The starting design was a three-helix minibinder set against a DUF1844 domain-containing protein from an Actinomycetes bacterium.

Target sequence: MSLWTPDGDVPAEPNRATNPTPPPAERGAAGMVGGPEFDDLSPEEQAKAEQLVAEMAEMQRQLLGVPAEVIVVNHARGLLELAIMHLNQPEPRFEDARLAIDAFAAILDSTGDRLGEDGDYLRQVLTQVQIAFVQRQSDTAGTDAGPDSGS

Starting binder sequence: SGPSPAQRRKIAQEAFIRSYTALQPLLRAFEQERQEIIENAGGESEAEVRRKLRRAKRRFLREADEIREAFEREAESGETMDARIERRLRALQ

Structure prediction before any mutation:
């Protein structure tokens, strides 16, 4: 993916004697491809654009050095958070929560033990989320019919 | 008491991965909006198209900054994702 101006797809010429910033999307810096980026952006906005471009390029370089299992576990944690978010609504979206739970479980199942101790822990958390899902369904159904002190 | 040095590294790595991950769909949405503006530009002046593209770019930059700031605040919270998940799960009970 690249972030570029609407004026065209012409690649930037080698220009500017300063250290080259990362190639794509960094064209918010002074002397970049002419076009609308320079017309209406204040100097502060231009500096923020340049900073963001540099930060995204650096983040990508650093991400390539992170073991894939760490990234996968982090995404799996995000799916658990998505499930809990839907369960925690005043009117829970059980279908959306179930989708997130199923996706999370599929990641654990397909990766086997490649996620290490983090995967083992998250499988235990999955069990707790599934219990919470069932309890929340029961509580919501009981709330519609009246108070329920059951499980 | 605050997080241990190992927990601080984990929190920072989590925020780093999440921030990059959240920024990618935003970038794709901006690229799609830019493409749509260009493809639907029939009958509009060049100046009008450029104004639309500038607005889209400013929105992207603002939203990207908001994402960065949100994950910076989460990193400063001192809480790992596992701890946050456990806390929120308890709140459901």
């Amino acid at each position: 993916m690249s972030l570029w101006t609407p004026d065209g797809d012409v690649p930037a010429e080698p220009n500017r004697a300063t250290n080259p910033t990362p190639p794509p999307a960094e064209r918010g810096a002074a002397g970049m491809v002419g076009g609308p980026e320079f017309d209406d952006l204040s100097p502060e906005e231009q500096a923020k654009a340049e900073q963001l471009v540099a930060e995204m390029a650096e983040m990508q370089r650093q991400l390539l050095g992170v073991p894939a299992e760490v990234i996968v576990v982090n995404h799996a944690r995000g799916l658990l958070e998505l499930a809990i978010m839907h369960l925690n609504q005043p009117e829970p979206r059980f279908e959306d929560a179930r989708l997130a739970i199923d996706a999370f479980a599929a990641i654990l199942d397909s990766t086997g033990d490649r996620l290490g101790e983090d995967g083992d822990y998250l499988r235990q958390v999955l069990t707790q989320v599934q219990i919470a899902f069932v309890q929340r369904q029961s509580d919501t159904a009981g709330t519609d019919a009246g108070p329920d002190s059951g499980s | 008491s605050g997080p241990s040095p190992a927990q601080r590294r984990k929190i920072a790595q989590e925020a780093f991965i999440r921030s990059y991950t959240a920024l990618q769909p935003l970038l794709r949405a901006f690229e799609q909006e830019r493409q749509e503006i260009i493809e639907n530009a029939g009958g509009e002046s060049e100046a009008e198209v450029r104004r639309k593209l500038r607005r889209a770019k400013r929105r992207f930059l603002r939203e990207a900054d908001e994402i960065r700031e949100a994950f910076e605040r989460e990193a400063e919270s001192g809480e790992t994702m596992d701890a946050r998940i456990e806390r929120r799960l308890r709140a459901l009970q």

Every structure and outcome here is a model's prediction, and none was checked by experiment.

Binder helix 1 laid F16, Y20 and L23 over a hydrophobic patch formed by target M56, M59 and L63. Helix 2 rested on target A49 and L52, with its arginines pairing with target D40, E45 and E55. Helix 3 ran along target R77, L80 and L87. Binder R18, R84 and R88 converged on target E81, while binder D82 paired with target R77. This was the initial working design.

With E31K and L53I, the binder was predicted to hold the target about as firmly. Neither position, on helices 1 and 2 respectively, made steady contact before or after, which may explain the indifference. The pose shifted, but the working design stayed.

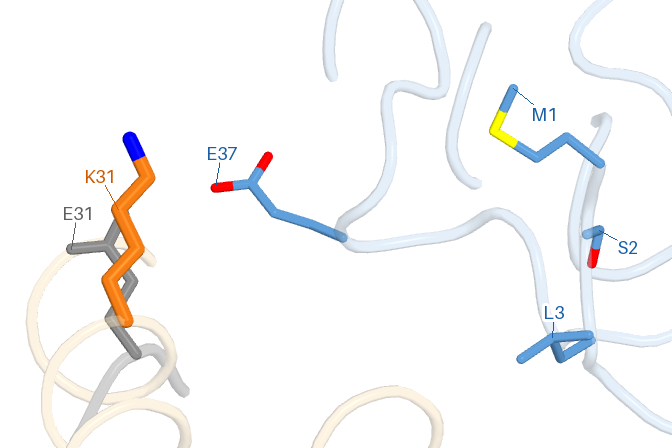
E31K near target E37, with the old side chain in gray, the new one in orange and target residues in blue. Each close-up shows one of several predicted models, with close polar atoms joined by dashes; the discussion ignores those that don't recur across predictions.

The S19T/F30W mutant, set against the working design, was predicted to bind tighter. On helix 1, S19 had only grazed target M59, whereas T19, with its extra methyl, packed against it. W30 brushed target V53, where F30 had found no steady partner. The pose also moved, bringing binder L27 onto target M56 and binder E46 onto target F38. Better hydrophobic coverage was a plausible cause, though neither mutation was isolated. This became the working design.

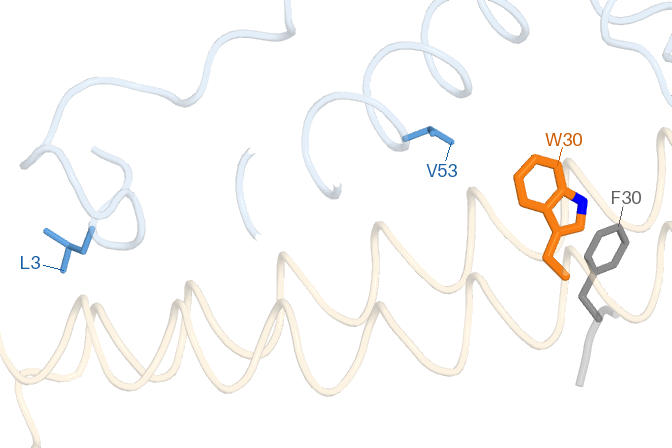
F30W with target L3 and V53.

R34K, K57F and R88L came next, and computed affinity worsened. K34 exchanged a backbone hydrogen bond to target G34 for a salt bridge with target E37. F57, on helix 2, spread onto target M32, E37 and F38 but gave up the lysine's bridge to target D39. L88 touched target I84 instead of pairing with E81. The added packing apparently did not offset what was lost as the pose shifted, and the mutant was dropped.

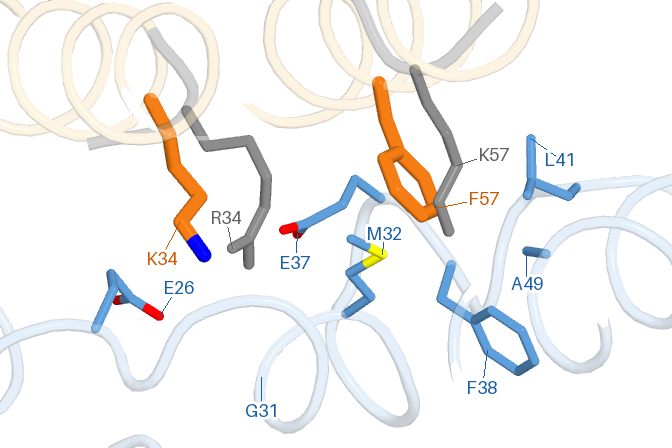
K57F and R34K among target M32, E37, F38, L41 and A49.

Q13E with L92M tied the working design in predicted binding. E13 settled closer to target V70, and M92, at the end of helix 3, covered target L87 and N88 as leucine had. Either hydrophobic side chain seemed to serve there. Neither mutation was kept.

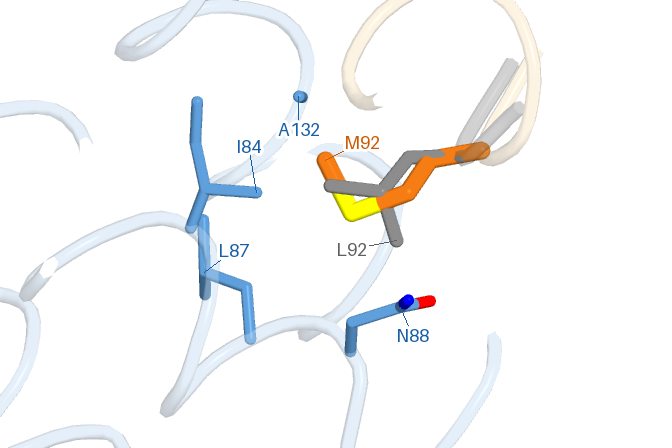
L92M beside target I84, L87, N88 and A132.

Carrying L53V and D65E on helix 2, the binder was modelled to grip about as well as before. The shorter V53 loosened its contact with target F38, and E65 lost the aspartate's salt bridge to target K48. Both interactions therefore looked dispensable, and the working design stood.

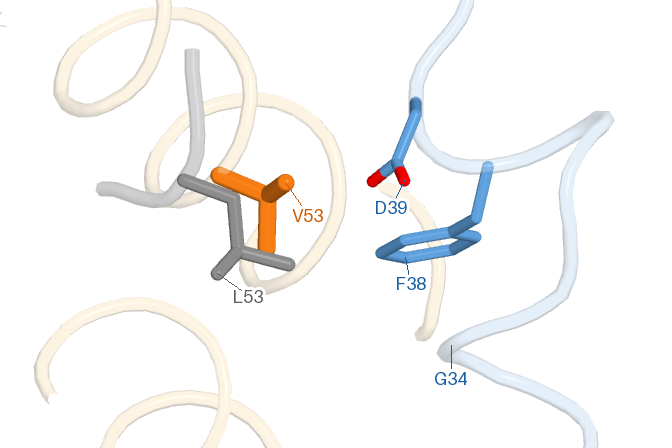
L53V near target G34, F38 and D39.

The R18Y/D65Y mutant was predicted to bind more weakly than the working design and was discarded. The tyrosines merely brushed target N74 and K48, replacing salt bridges to target E81 and K48 respectively, and the pose moved. Since D65E had shed the K48 bridge harmlessly, losing R18 was the likelier cause, although a bulky residue at 65 could have contributed.

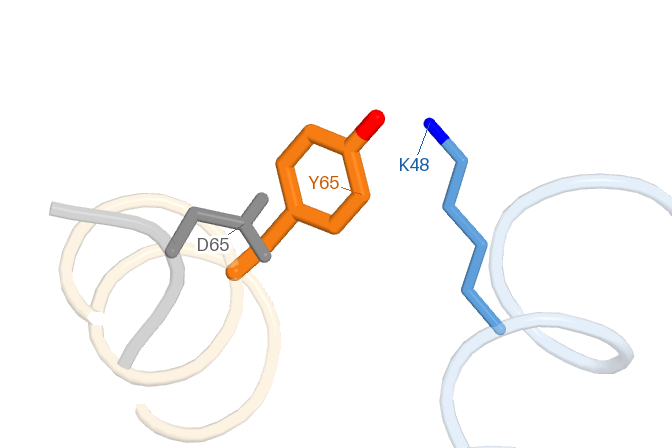
D65Y beside target K48.

After K10Q and R54Q, predicted affinity was maintained. Q10 removed a positive charge from beside target R77, while Q54 kept its packing on target L41 but lost the bridge to D40. Relieved repulsion and lost attraction may have cancelled, or both may have been minor. The working design was retained.

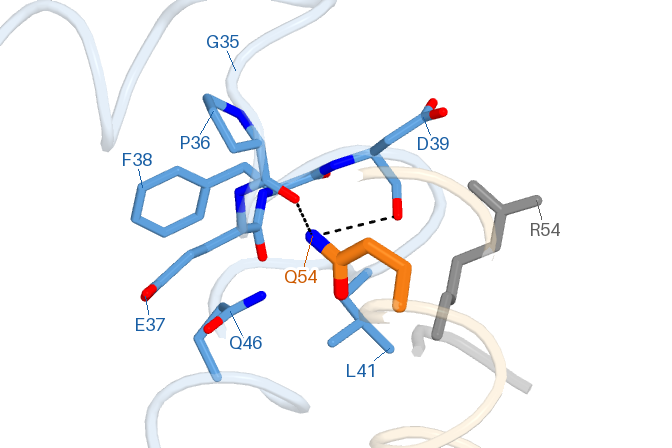
R54Q near target E37, F38, D39 and L41.

For K10R, R50E and D82R together, the computed advantage went to the working design, which stayed. R10 just reached target D118, and E50 lost contact with target F38. On helix 3, R82 paired with target D118 instead of R77. In the shifted pose, binder R18 and R84 also lay near target R77, suggesting that too much positive charge had gathered there.

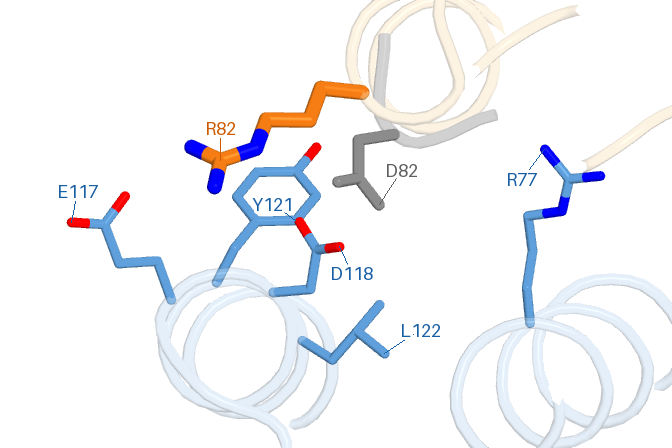
D82R among target R77, D118 and Y121.

With F16Y, Y20Q and E76G, the binder was predicted to hold the target far less firmly. Y16 and Q20 both hydrogen-bonded to the backbone of target M59, but position 16 lost its packing on target L63 and position 20 on target Q60. Polar groups probably suited this greasy patch poorly. Position 76 made no steady contact, though glycine could have weakened helix 2. The mutant was set aside.

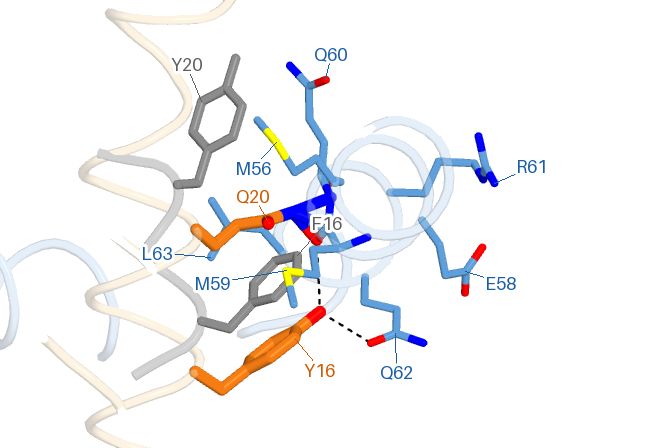
F16Y and Y20Q facing target M59, Q60, Q62 and L63.

The T19I/A64L mutant was expected to bind far more weakly than the working design, and was not kept. I19 still sat on target M59, and L64 pressed onto target L52 and M56, where alanine had only skimmed L52. Yet the pose changed, and binder Y20 came off target M59. One or both larger side chains may have overfilled a snug interface.

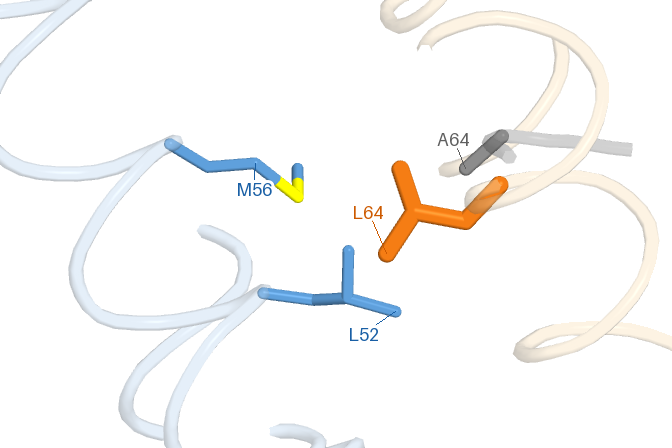
A64L against target L52 and M56.

Y20F, K57I and F60A followed, and computed affinity improved. Without the hydroxyl, F20 kept target M59, Q60 and L63 and added M56. I57 traded the bridge to target D39 for packing on M32 and E37, while retaining L41. A60 relinquished target L52 and only lightly met M32. As the pose shifted, binder L27 reached target A29 and M32, and binder W30 reached target G31. Removing the ring at 60 may have made room for this stretch of the target, but the credit could not be divided. This became the working design.

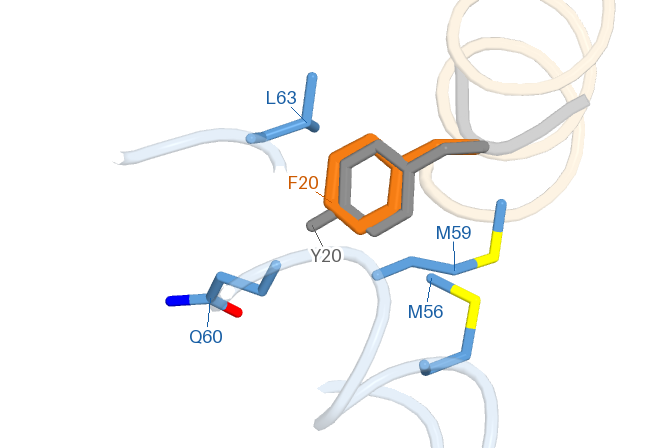
Y20F against target M56, M59, Q60 and L63.

K10R plus S77T drew level with the working design in predicted binding. R10 gained a salt bridge to target D118 but remained near the like-charged target R77, perhaps offsetting the gain. Binder position 77 had no steady contact either way. The working design was unchanged.

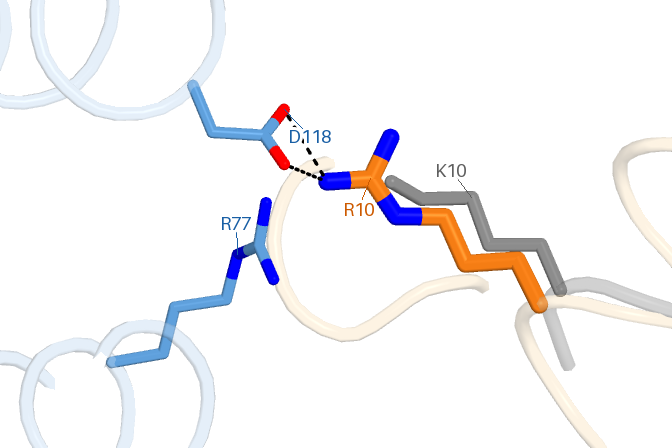
K10R with target R77 and D118.

With Q32R and R88L, the modelled hold was about as firm. Binder position 32 stayed out of the interface. L88 lost the bridge to target E81 and made a backbone hydrogen bond with target N88, while binder R84 packed closer to E81. R88 thus seemed expendable here, possibly because R18 and R84 remained. Neither mutation was carried forward.

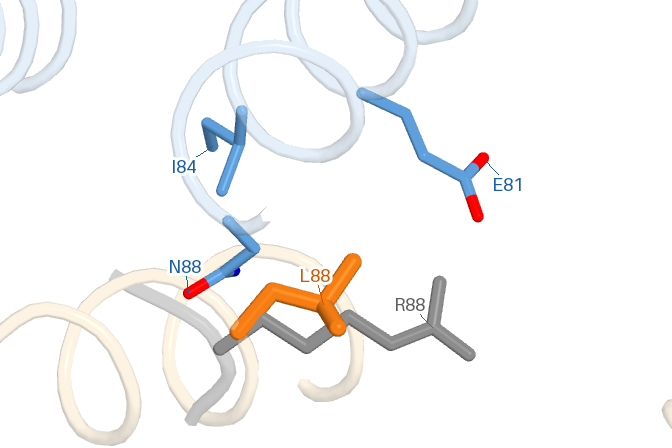
R88L near target E81, I84 and N88.

The E14Q/R50G mutant was predicted to bind much like the working design, which was retained. Q14 packed on target N74. G50 abandoned the arginine's contacts with target P36 and its bridge to D40, while binder K10 picked up target D118. Binder R54, which also paired with D40, may have covered the loss.

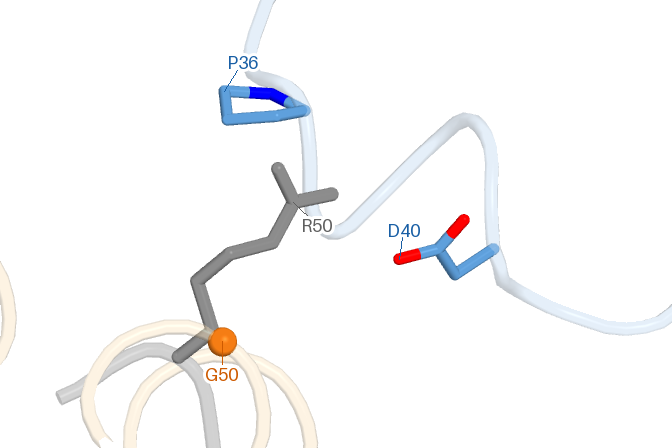
R50G beside target P36 and D40.

On introducing R54F, L61I and D82E, predicted affinity fell sharply. F54 lay on target L41 instead of pairing with D40, and the branched I61 left target M32 for K48 while keeping A49. E82 kept its charge but lost the bridge to target R77, remaining near the acidic target D118. The shifted pose also broke binder R18's bridge to target E81. These combined losses probably explained the drop, and the mutant was dropped with them.

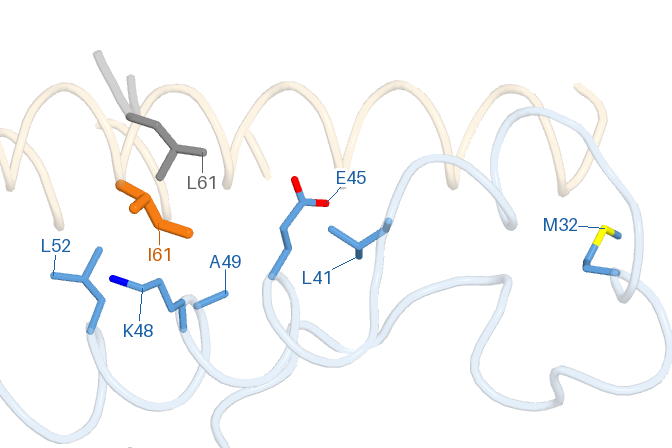
L61I among target M32, K48, A49 and L52.

R18Y, L27Y and R68Y, compared with the working design, came out behind in computed binding and were not adopted. Y18 packed on target N74 and G78 and hydrogen-bonded to their backbone, but could not supply the bridge to E81. Y27 added target G28 to its contacts. Y68 met target L52 and reduced the salt bridge with E55 to a hydrogen bond. Both mutants containing R18Y had lost ground, suggesting that this charge mattered, though it was never changed alone.

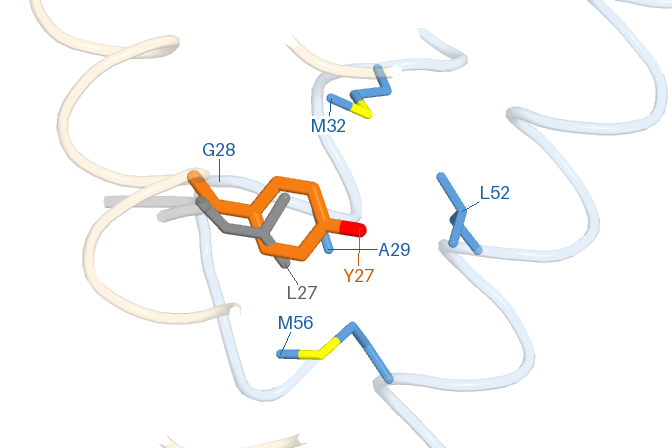
L27Y among target G28, A29, M32 and M56.

The best design overall therefore carried S19T, Y20F, F30W, K57I and F60A. It was predicted to bind far better than the start, with a confidently modelled interface.

Final binder sequence: SGPSPAQRRKIAQEAFIRTFTALQPLLRAWEQERQEIIENAGGESEAEVRRKLRRAIRRALREADEIREAFEREAESGETMDARIERRLRALQ

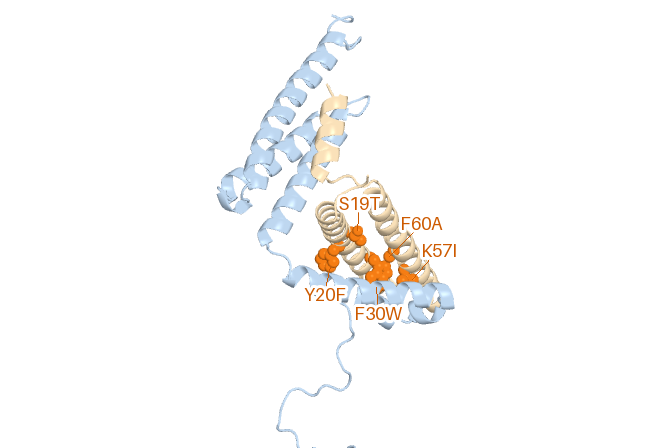
The final complex, with the target in pale blue, the binder in pale orange and side chains that differ from the start as orange spheres.

For this target, the predictions favored close hydrophobic packing supported by selected salt bridges, with the caveat that mutations were always made in groups. Target M56, M59 and L63 were best covered by binder F16 and F20, with a modest threonine at 19. Around target M32, the preferred arrangement combined binder L27, W30, I57 and L61 with alanine at 60, while binder A64 sat against target L52. The charges that seemed most worth keeping were binder R18 facing target E81, binder D82 facing target R77 and, less certainly, binder R68 facing target E55. Binder positions 10, 50, 65 and 88 could each give up a charge or a salt bridge in some mutant at little predicted cost. The predictions argued against polar groups at 16 and 20, extra bulk at 19 and 64 together, and crowding positive charge around target R77.